The target is the divergent 4Fe-4S mono-cluster domain-containing protein.

Target sequence: MDKELLDAGYRVYTGEKIDVYFNTTLCQHSGNCVRGNSKLFNLKRKPWIMPDNVESTVVQQVIDTCPSGALKYRTK

Starting minibinder sequence: GAEAAEAALSPAARRRVELIRLMFIAEIHDRRSELRRARKTSPRLARRVKRMINQLKRKARRKLRPLPRARRKAERYMRQPD

This is the structural model for those sequences.
């Protein structure tokens, strides 16, 4: 896990090939990530982020559309 | 008023309001899970996570201020004990 991101206020959602980090304080609530892929992000699911539901390249592509820096990823 | 204006939103605007509300709820829910774990291991971490929850609630209240129906729905969740 990335200690600097955790110390900066990101919560980690761990996957086998990729970890997703989300920082609520930076979130602009644009909806881009949620609309981008519902297998990865689904607000009706607990947890709402599941990195292993899609290919890790898809995770990266979707998160790259998040302009606020609220979403980060780290490949393994 | 604000109630009638919210009731008159277009379908697209209504979906955007619902998305905003649901994202705040999801964010708070996940931080509450983190708070429960932190209380078992680190009082300092628990205080930080609690502050993050409170910040989320304030941001949600500001964002939903012109939207009284969505705000009431979010408040039902946010006012539950952390």
């Amino acid at each position: 896990m990335d200690k600097e991101l955790l110390d900066a206020g990101y919560r980690v959602y761990t996957g086998e090939k990729i970890d997703v980090y989300f920082n609520t304080t930076l979130c602009q609530h644009s909806g881009n990530c949620v609309r981008g892929n519902s297998k990865l992000f689904n607000l009706k699911r607990k947890p709402w982020i599941m990195p292993d539901n899609v290919e890790s390249t898809v995770v990266q592509q979707v998160i790259d559309t998040c302009p606020s820096g609220a979403l980060k990823y780290r490949t393994k | 008023g604000a109630e009638a204006a919210e009731a008159a939103l277009s379908p697209a605007a209504r979906r955007r309001v619902e998305l905003i509300r649901l994202m705040f709820i999801a964010e708070i829910h996940d931080r509450r899970s983190e708070l429960r774990r932190a209380r078992k291991t680190s009082p300092r971490l628990a205080r930080r996570v609690k502050r993050m929850i409170n910040q989320l609630k304030r941001k949600a209240r500001r964002k939903l201020r012109p939207l009284p129906r969505a705000r009431r729905k979010a408040e039902r969740y946010m006012r539950q004990p952390d």

Every structure and every effect on binding described here is a computational prediction, and none has been measured.

The first round makes the change A26F in the binder's second helix, where the alanine rests against the target's W48. Set against the starting design, the variant is predicted to bind worse. It cannot be placed on the target with any confidence, so there are no new contacts to read. Probably the space beside the tryptophan fits a methyl group but not a phenyl ring. The starting design remains the incumbent, the best design so far.

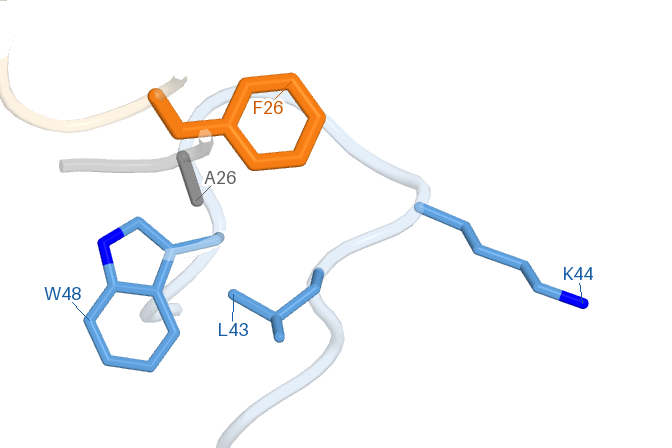
A26F beside target L43, K44 and W48, with the old side chain in gray, the new one in orange and the target's residues in blue. Each close-up shows one of several predicted models, with close polar atoms joined by dashes; the discussion ignores those that don't recur across predictions.

One turn back along that helix, L22F replaces a leucine that touches the target's L43. The change leaves a weaker predicted binder, again without a reliable bound arrangement. A broad, rigid ring may be hard to seat against L43, and the leucine stays.

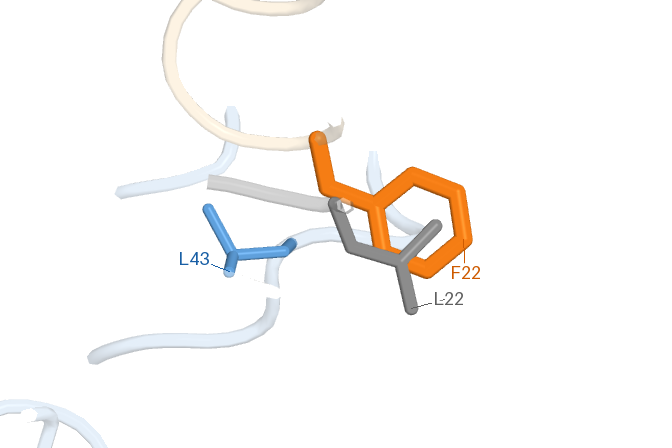
L22F next to the target's L43.

Further along the second helix, E34D shortens a glutamate that only grazes the target's R11. Relative to the incumbent, this is expected to make a far tighter binder. The aspartate forms a salt bridge with R11, and elsewhere binder K59 comes against target T25. Since the charge is unchanged, the gain is probably geometric: with one methylene fewer, the carboxylate sits where the arginine can meet it and has less freedom to lose. E34D is carried forward.

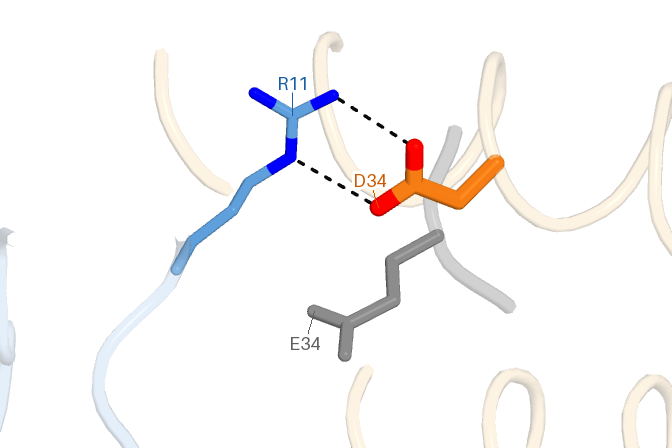
E34D and the target's R11.

In the third helix, K63M replaces a lysine that scarcely reaches the target's H29, a loop residue. Once the change is made, the modelled interaction is strengthened. The methionine lies against the histidine, as binder F24 now does, and binder E27 gains a hydrogen bond to it. A few contacts go, including binder L19's with the same ring. An uncharged, flexible chain likely covers the imidazole better than one ending in an amine that needs water. K63M joins the incumbent.

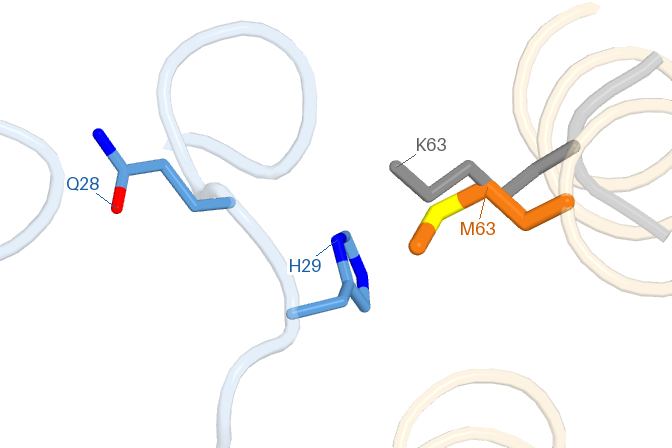
K63M with target Q28 and H29.

Back on the second helix, R31W replaces an arginine that lies against the target's R11 despite their like charges. With the incumbent as the baseline, the change lowers predicted affinity. The tryptophan still touches R11, but binder E27 loses its hydrogen bond to target H29, and binder D30 and K59 lose their packing on target Y13 and H29, respectively. Making room for the indole may disturb the interface more than removing the repulsion helps it.

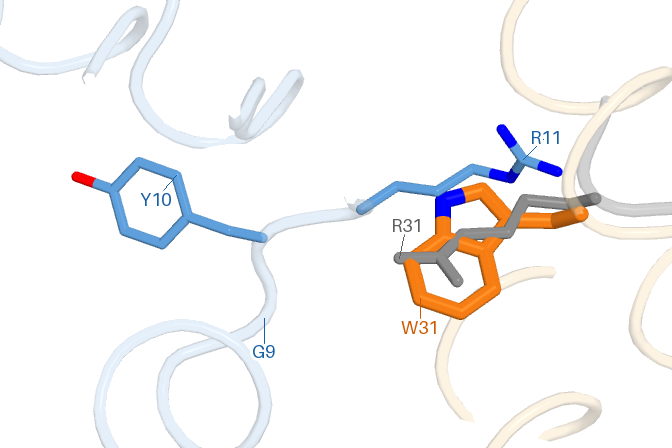
R31W near target G9, Y10 and R11.

The next round tries M63L, at the methionine that covers the target's H29. Compared with the incumbent, the variant's computed binding is worse. Leucine makes only glancing contact with the histidine, which also loses its packing with binder M23 and its hydrogen bond from binder E27. Hydrophobicity alone seems insufficient here, and methionine's longer, unbranched reach probably matters. M63 is retained.

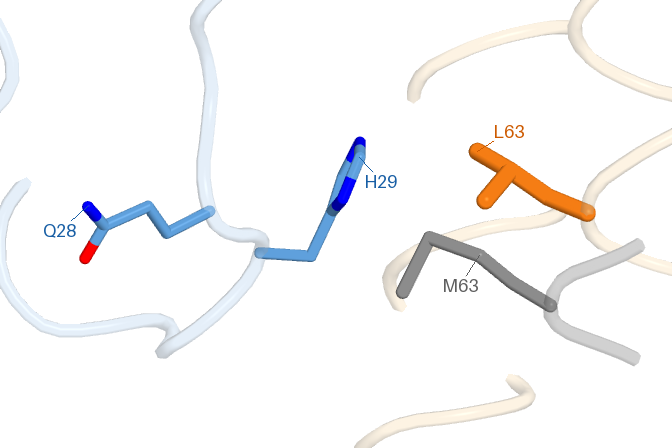
M63L with target Q28 and H29.

L22I exchanges the binder leucine on target L43 for its isomer. This leaves a much weaker binder in the prediction. Isoleucine still touches L43, so the contacts do not explain the loss. One possibility is that branching at the beta carbon, close to the backbone, suits this stretch of helix poorly.

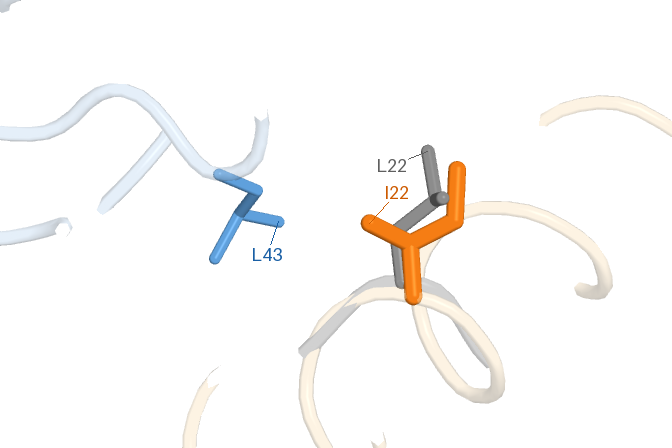
L22I beside the target's L43.

H29Y changes the binder's own H29, a second-helix residue that leans on the target's K46. The result is likely a looser binder than the incumbent, going by the model. Tyrosine keeps the K46 contact and binder M23 picks up new neighbours, but binder L22 leaves target L43 and binder E27 loses its hydrogen bond to the target's H29. The larger ring may nudge the helix out of its preferred seat.

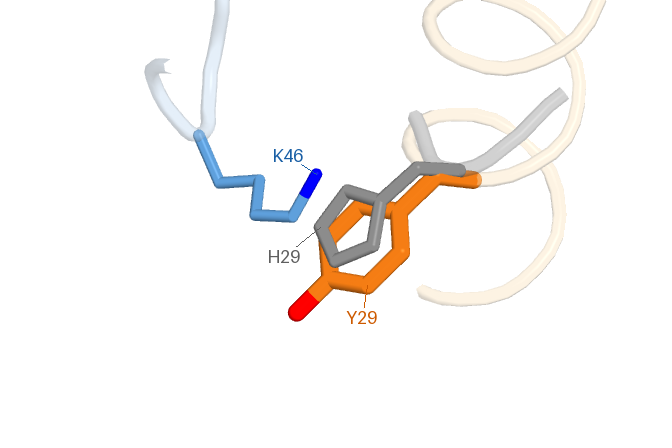
The binder's H29Y against the target's K46.

On the third helix, L56I alters a leucine that sits on the target's T24. With this change in place, the predicted interaction is strengthened. Isoleucine keeps the contact, binder E27 now also packs against T24, and binder R31 gains a hydrogen bond to the backbone of target G9. The different branching perhaps lets the neighbouring helix settle more snugly onto the target. L56I is carried forward alongside E34D and K63M.

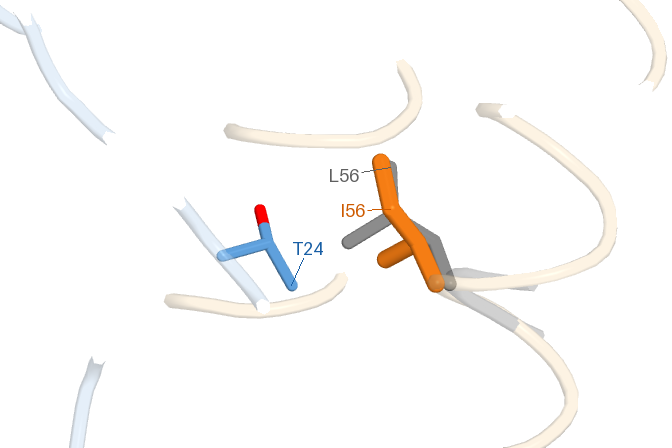
L56I at the target's T24.

R31D reverses the charge of the binder arginine that bonds to the backbone of target G9 and lies alongside target R11. Taking the incumbent as the baseline, computed affinity falls. The aspartate does form a salt bridge with R11, but the G9 bond is gone, and further down the helix binder L19 and L22 both come off target L43. As with tryptophan, relieving the like-charge pairing does not pay, which suggests that the arginine helps position the whole helix.

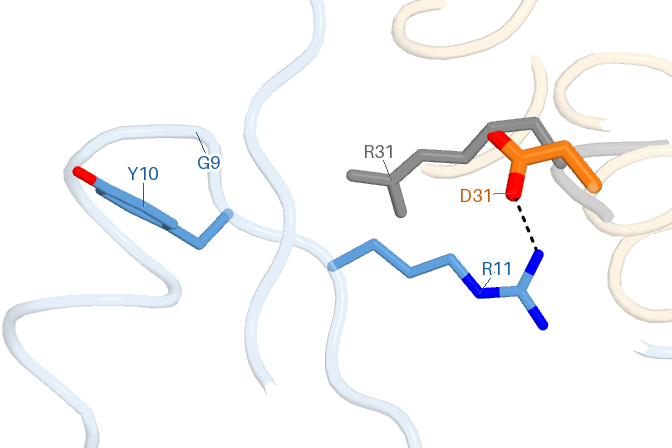
R31D near target G9, Y10 and R11.

F24M replaces a second-helix phenylalanine that presses on the target's H29. Weighed against the incumbent, this variant is predicted to bind worse. The methionine finds no lasting partner on the target, and binder L19 loses its hold on target G31, R35 and L43. The rigid phenyl ring probably offers the histidine a surface that a flexible chain cannot supply from this position.

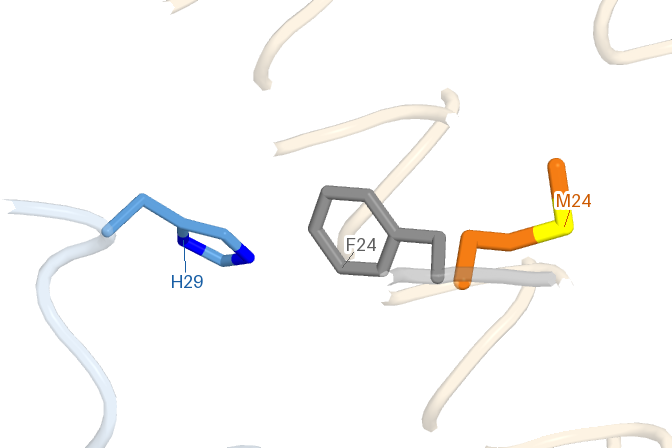
F24M and the target's H29.

Earlier in the second helix, L19I changes the leucine that nestles among target G31, R35 and L43. It leaves about as good a predicted binder as before, and the incumbent stands. Isoleucine only brushes those same residues, so close packing at this spot may contribute little in itself.

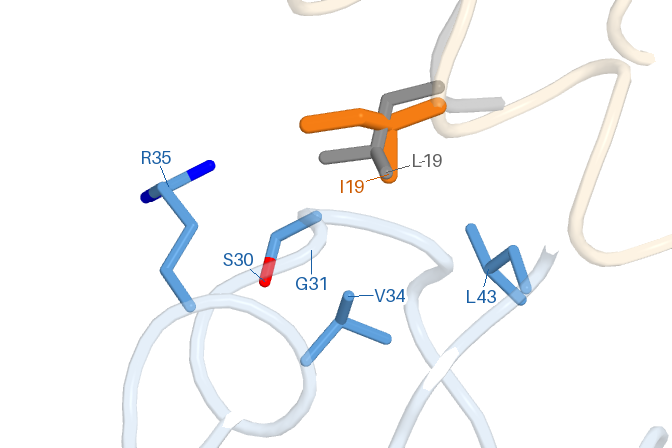
L19I among target S30, G31, V34, R35 and L43.

L22K puts a charged residue in place of the binder leucine on target L43. The variant is expected to be neither appreciably tighter nor looser than the incumbent, and it is not adopted. Lysine keeps the L43 contact, presumably through its methylenes with the amine out in water, and binder D30 gains a hydrogen bond to target W48. Taken with phenylalanine and isoleucine, this suggests that shape matters more here than overall hydrophobicity.

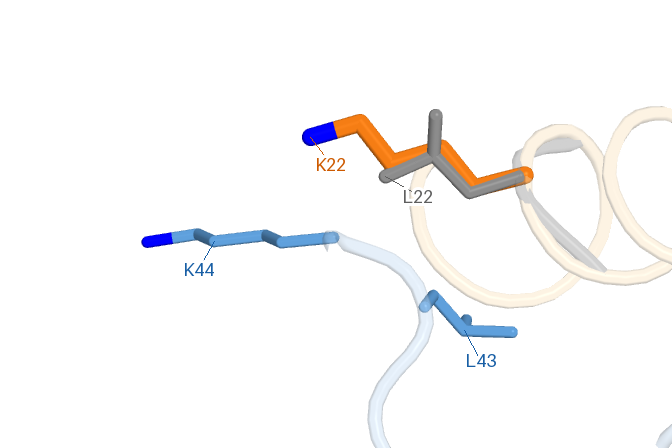
L22K beside target L43 and K44.

F24W enlarges the binder ring that rests on the target's H29. Once it is made, the modelled interaction is severely undermined. Tryptophan keeps that contact and reaches target T24 as well, yet binder L19 comes away from target G31, R35 and L43, as it does with F24M. Both replacements may shift how the helix lies. Given how little L19I matters, the lost L19 contacts are more likely a sign of that shift than the cause of the penalty.

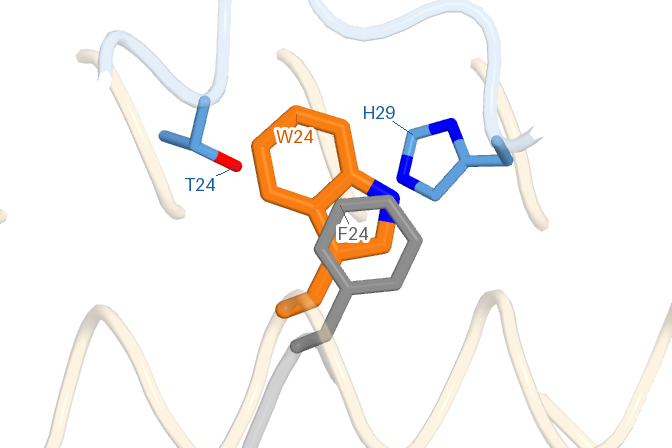
F24W with target T24 and H29.

D30N neutralizes a second-helix aspartate that hydrogen-bonds to target Y13 and fits against target R11, Y13 and P47. Judged against the incumbent, its predicted binding is worse. Asparagine keeps the hydrogen bond and the R11 contact but no longer packs against Y13 or P47, and binder E27 loses its bond to target H29. The negative charge probably counts, since a carboxylate is a stronger acceptor for the tyrosine hydroxyl and also complements the nearby arginine.

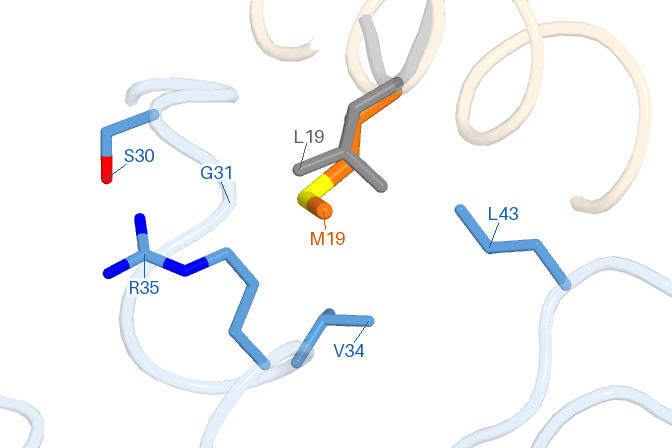
L19M among target S30, G31, V34, R35 and L43.

That D30N result belongs one round later in the order, for the round directly after F24W is L19M, made from the same incumbent at the binder leucine touching target G31, R35 and L43. L19M keeps predicted affinity near the baseline. Methionine holds G31 and R35 while letting go of L43, which again suggests a tolerant position. Neither L19M nor the D30N that follows it is carried forward.

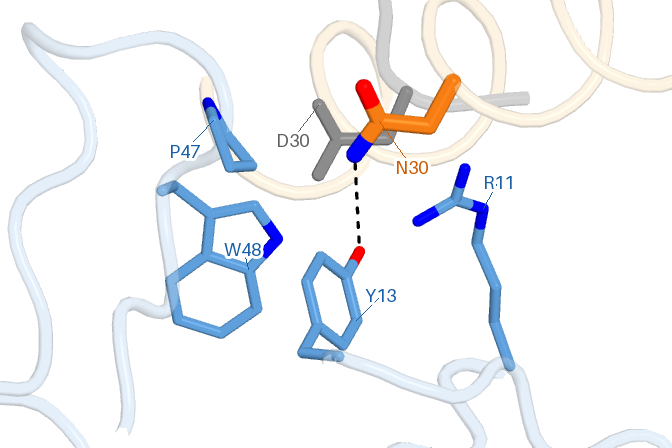
D30N with target R11, Y13, P47 and W48.

D34Q replaces the binder aspartate that is salt-bridged to the target's R11. The change leaves a weaker binder by prediction. Glutamine hardly meets R11, and binder D30 also loses its packing against that arginine. Glutamine has the length of the original glutamate and no charge, so the comparison points to a short, acidic side chain as the best fit.

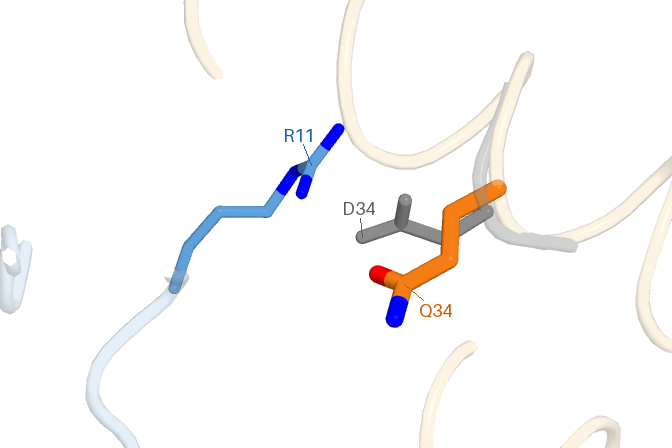
D34Q and the target's R11.

D30V puts a hydrophobic residue in place of the binder aspartate that bonds to target Y13 and touches target R11 and P47. Relative to the incumbent, it is expected to make a far looser binder. No dependable bound structure emerges, so the reason has to be inferred. Valine lacks both the charge and the hydrogen-bonding ability that asparagine partly preserves, and its beta branch is unfavourable in a helix.

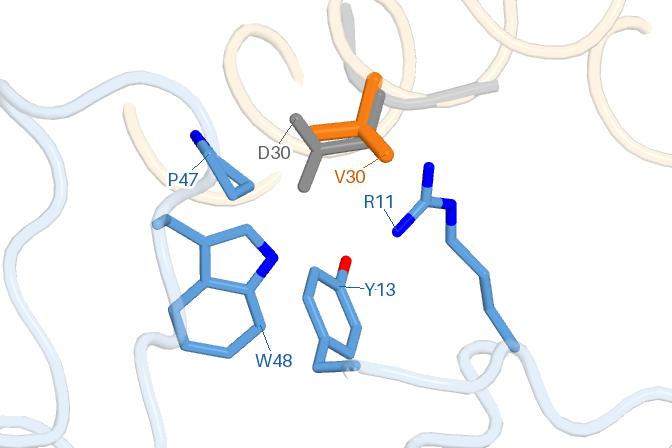
D30V laid onto the incumbent's pose, with target R11, Y13, P47 and W48.

The best design of the series carries E34D, L56I and K63M. It is predicted to bind far better than the start, and its interface is modelled with confidence.

Final sequence: GAEAAEAALSPAARRRVELIRLMFIAEIHDRRSDLRRARKTSPRLARRVKRMINQIKRKARRMLRPLPRARRKAERYMRQPD

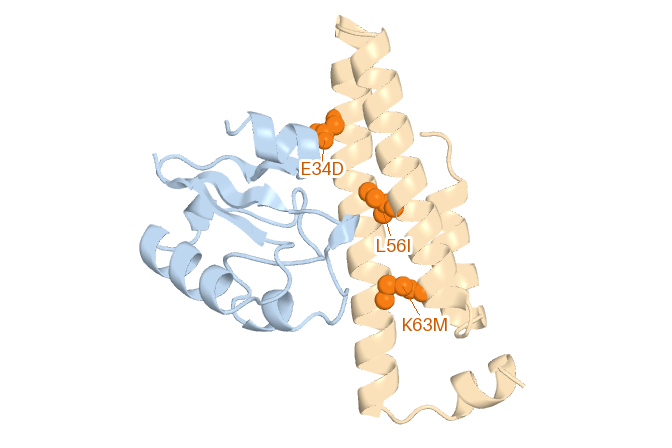
The whole final complex, with the target in pale blue, the binder in pale orange and the side chains that differ from the start as orange spheres.

For this target, the predictions favor a binder that serves two main patches. At the strand residues R11 and Y13, they favor short acidic side chains: binder D34 for the salt bridge to the arginine and binder D30 for the hydrogen bond to the tyrosine. Binder R31 is best kept despite its like charge, perhaps because it reaches the backbone of target G9. Around the target's H29, they favor a phenyl ring at binder position 24 and a long, uncharged methionine at 63, with binder M23, E27 and K59 completing the enclosure. Close by, isoleucine is preferred to leucine at binder position 56, against target T24.

Along the target loop bearing L43, K46 and W48, the predictions favor modest bulk, with alanine at binder position 26, histidine at 29, and leucine or lysine at 22. Binder position 19 accepts leucine, isoleucine or methionine about equally. What they disfavor in the binder is a new or larger aromatic ring at 22, 24, 26, 29 or 31, beta branching at 22 or 30, loss of the ring at 24 or of reach at 63, and removal of the charge at 30 or 34.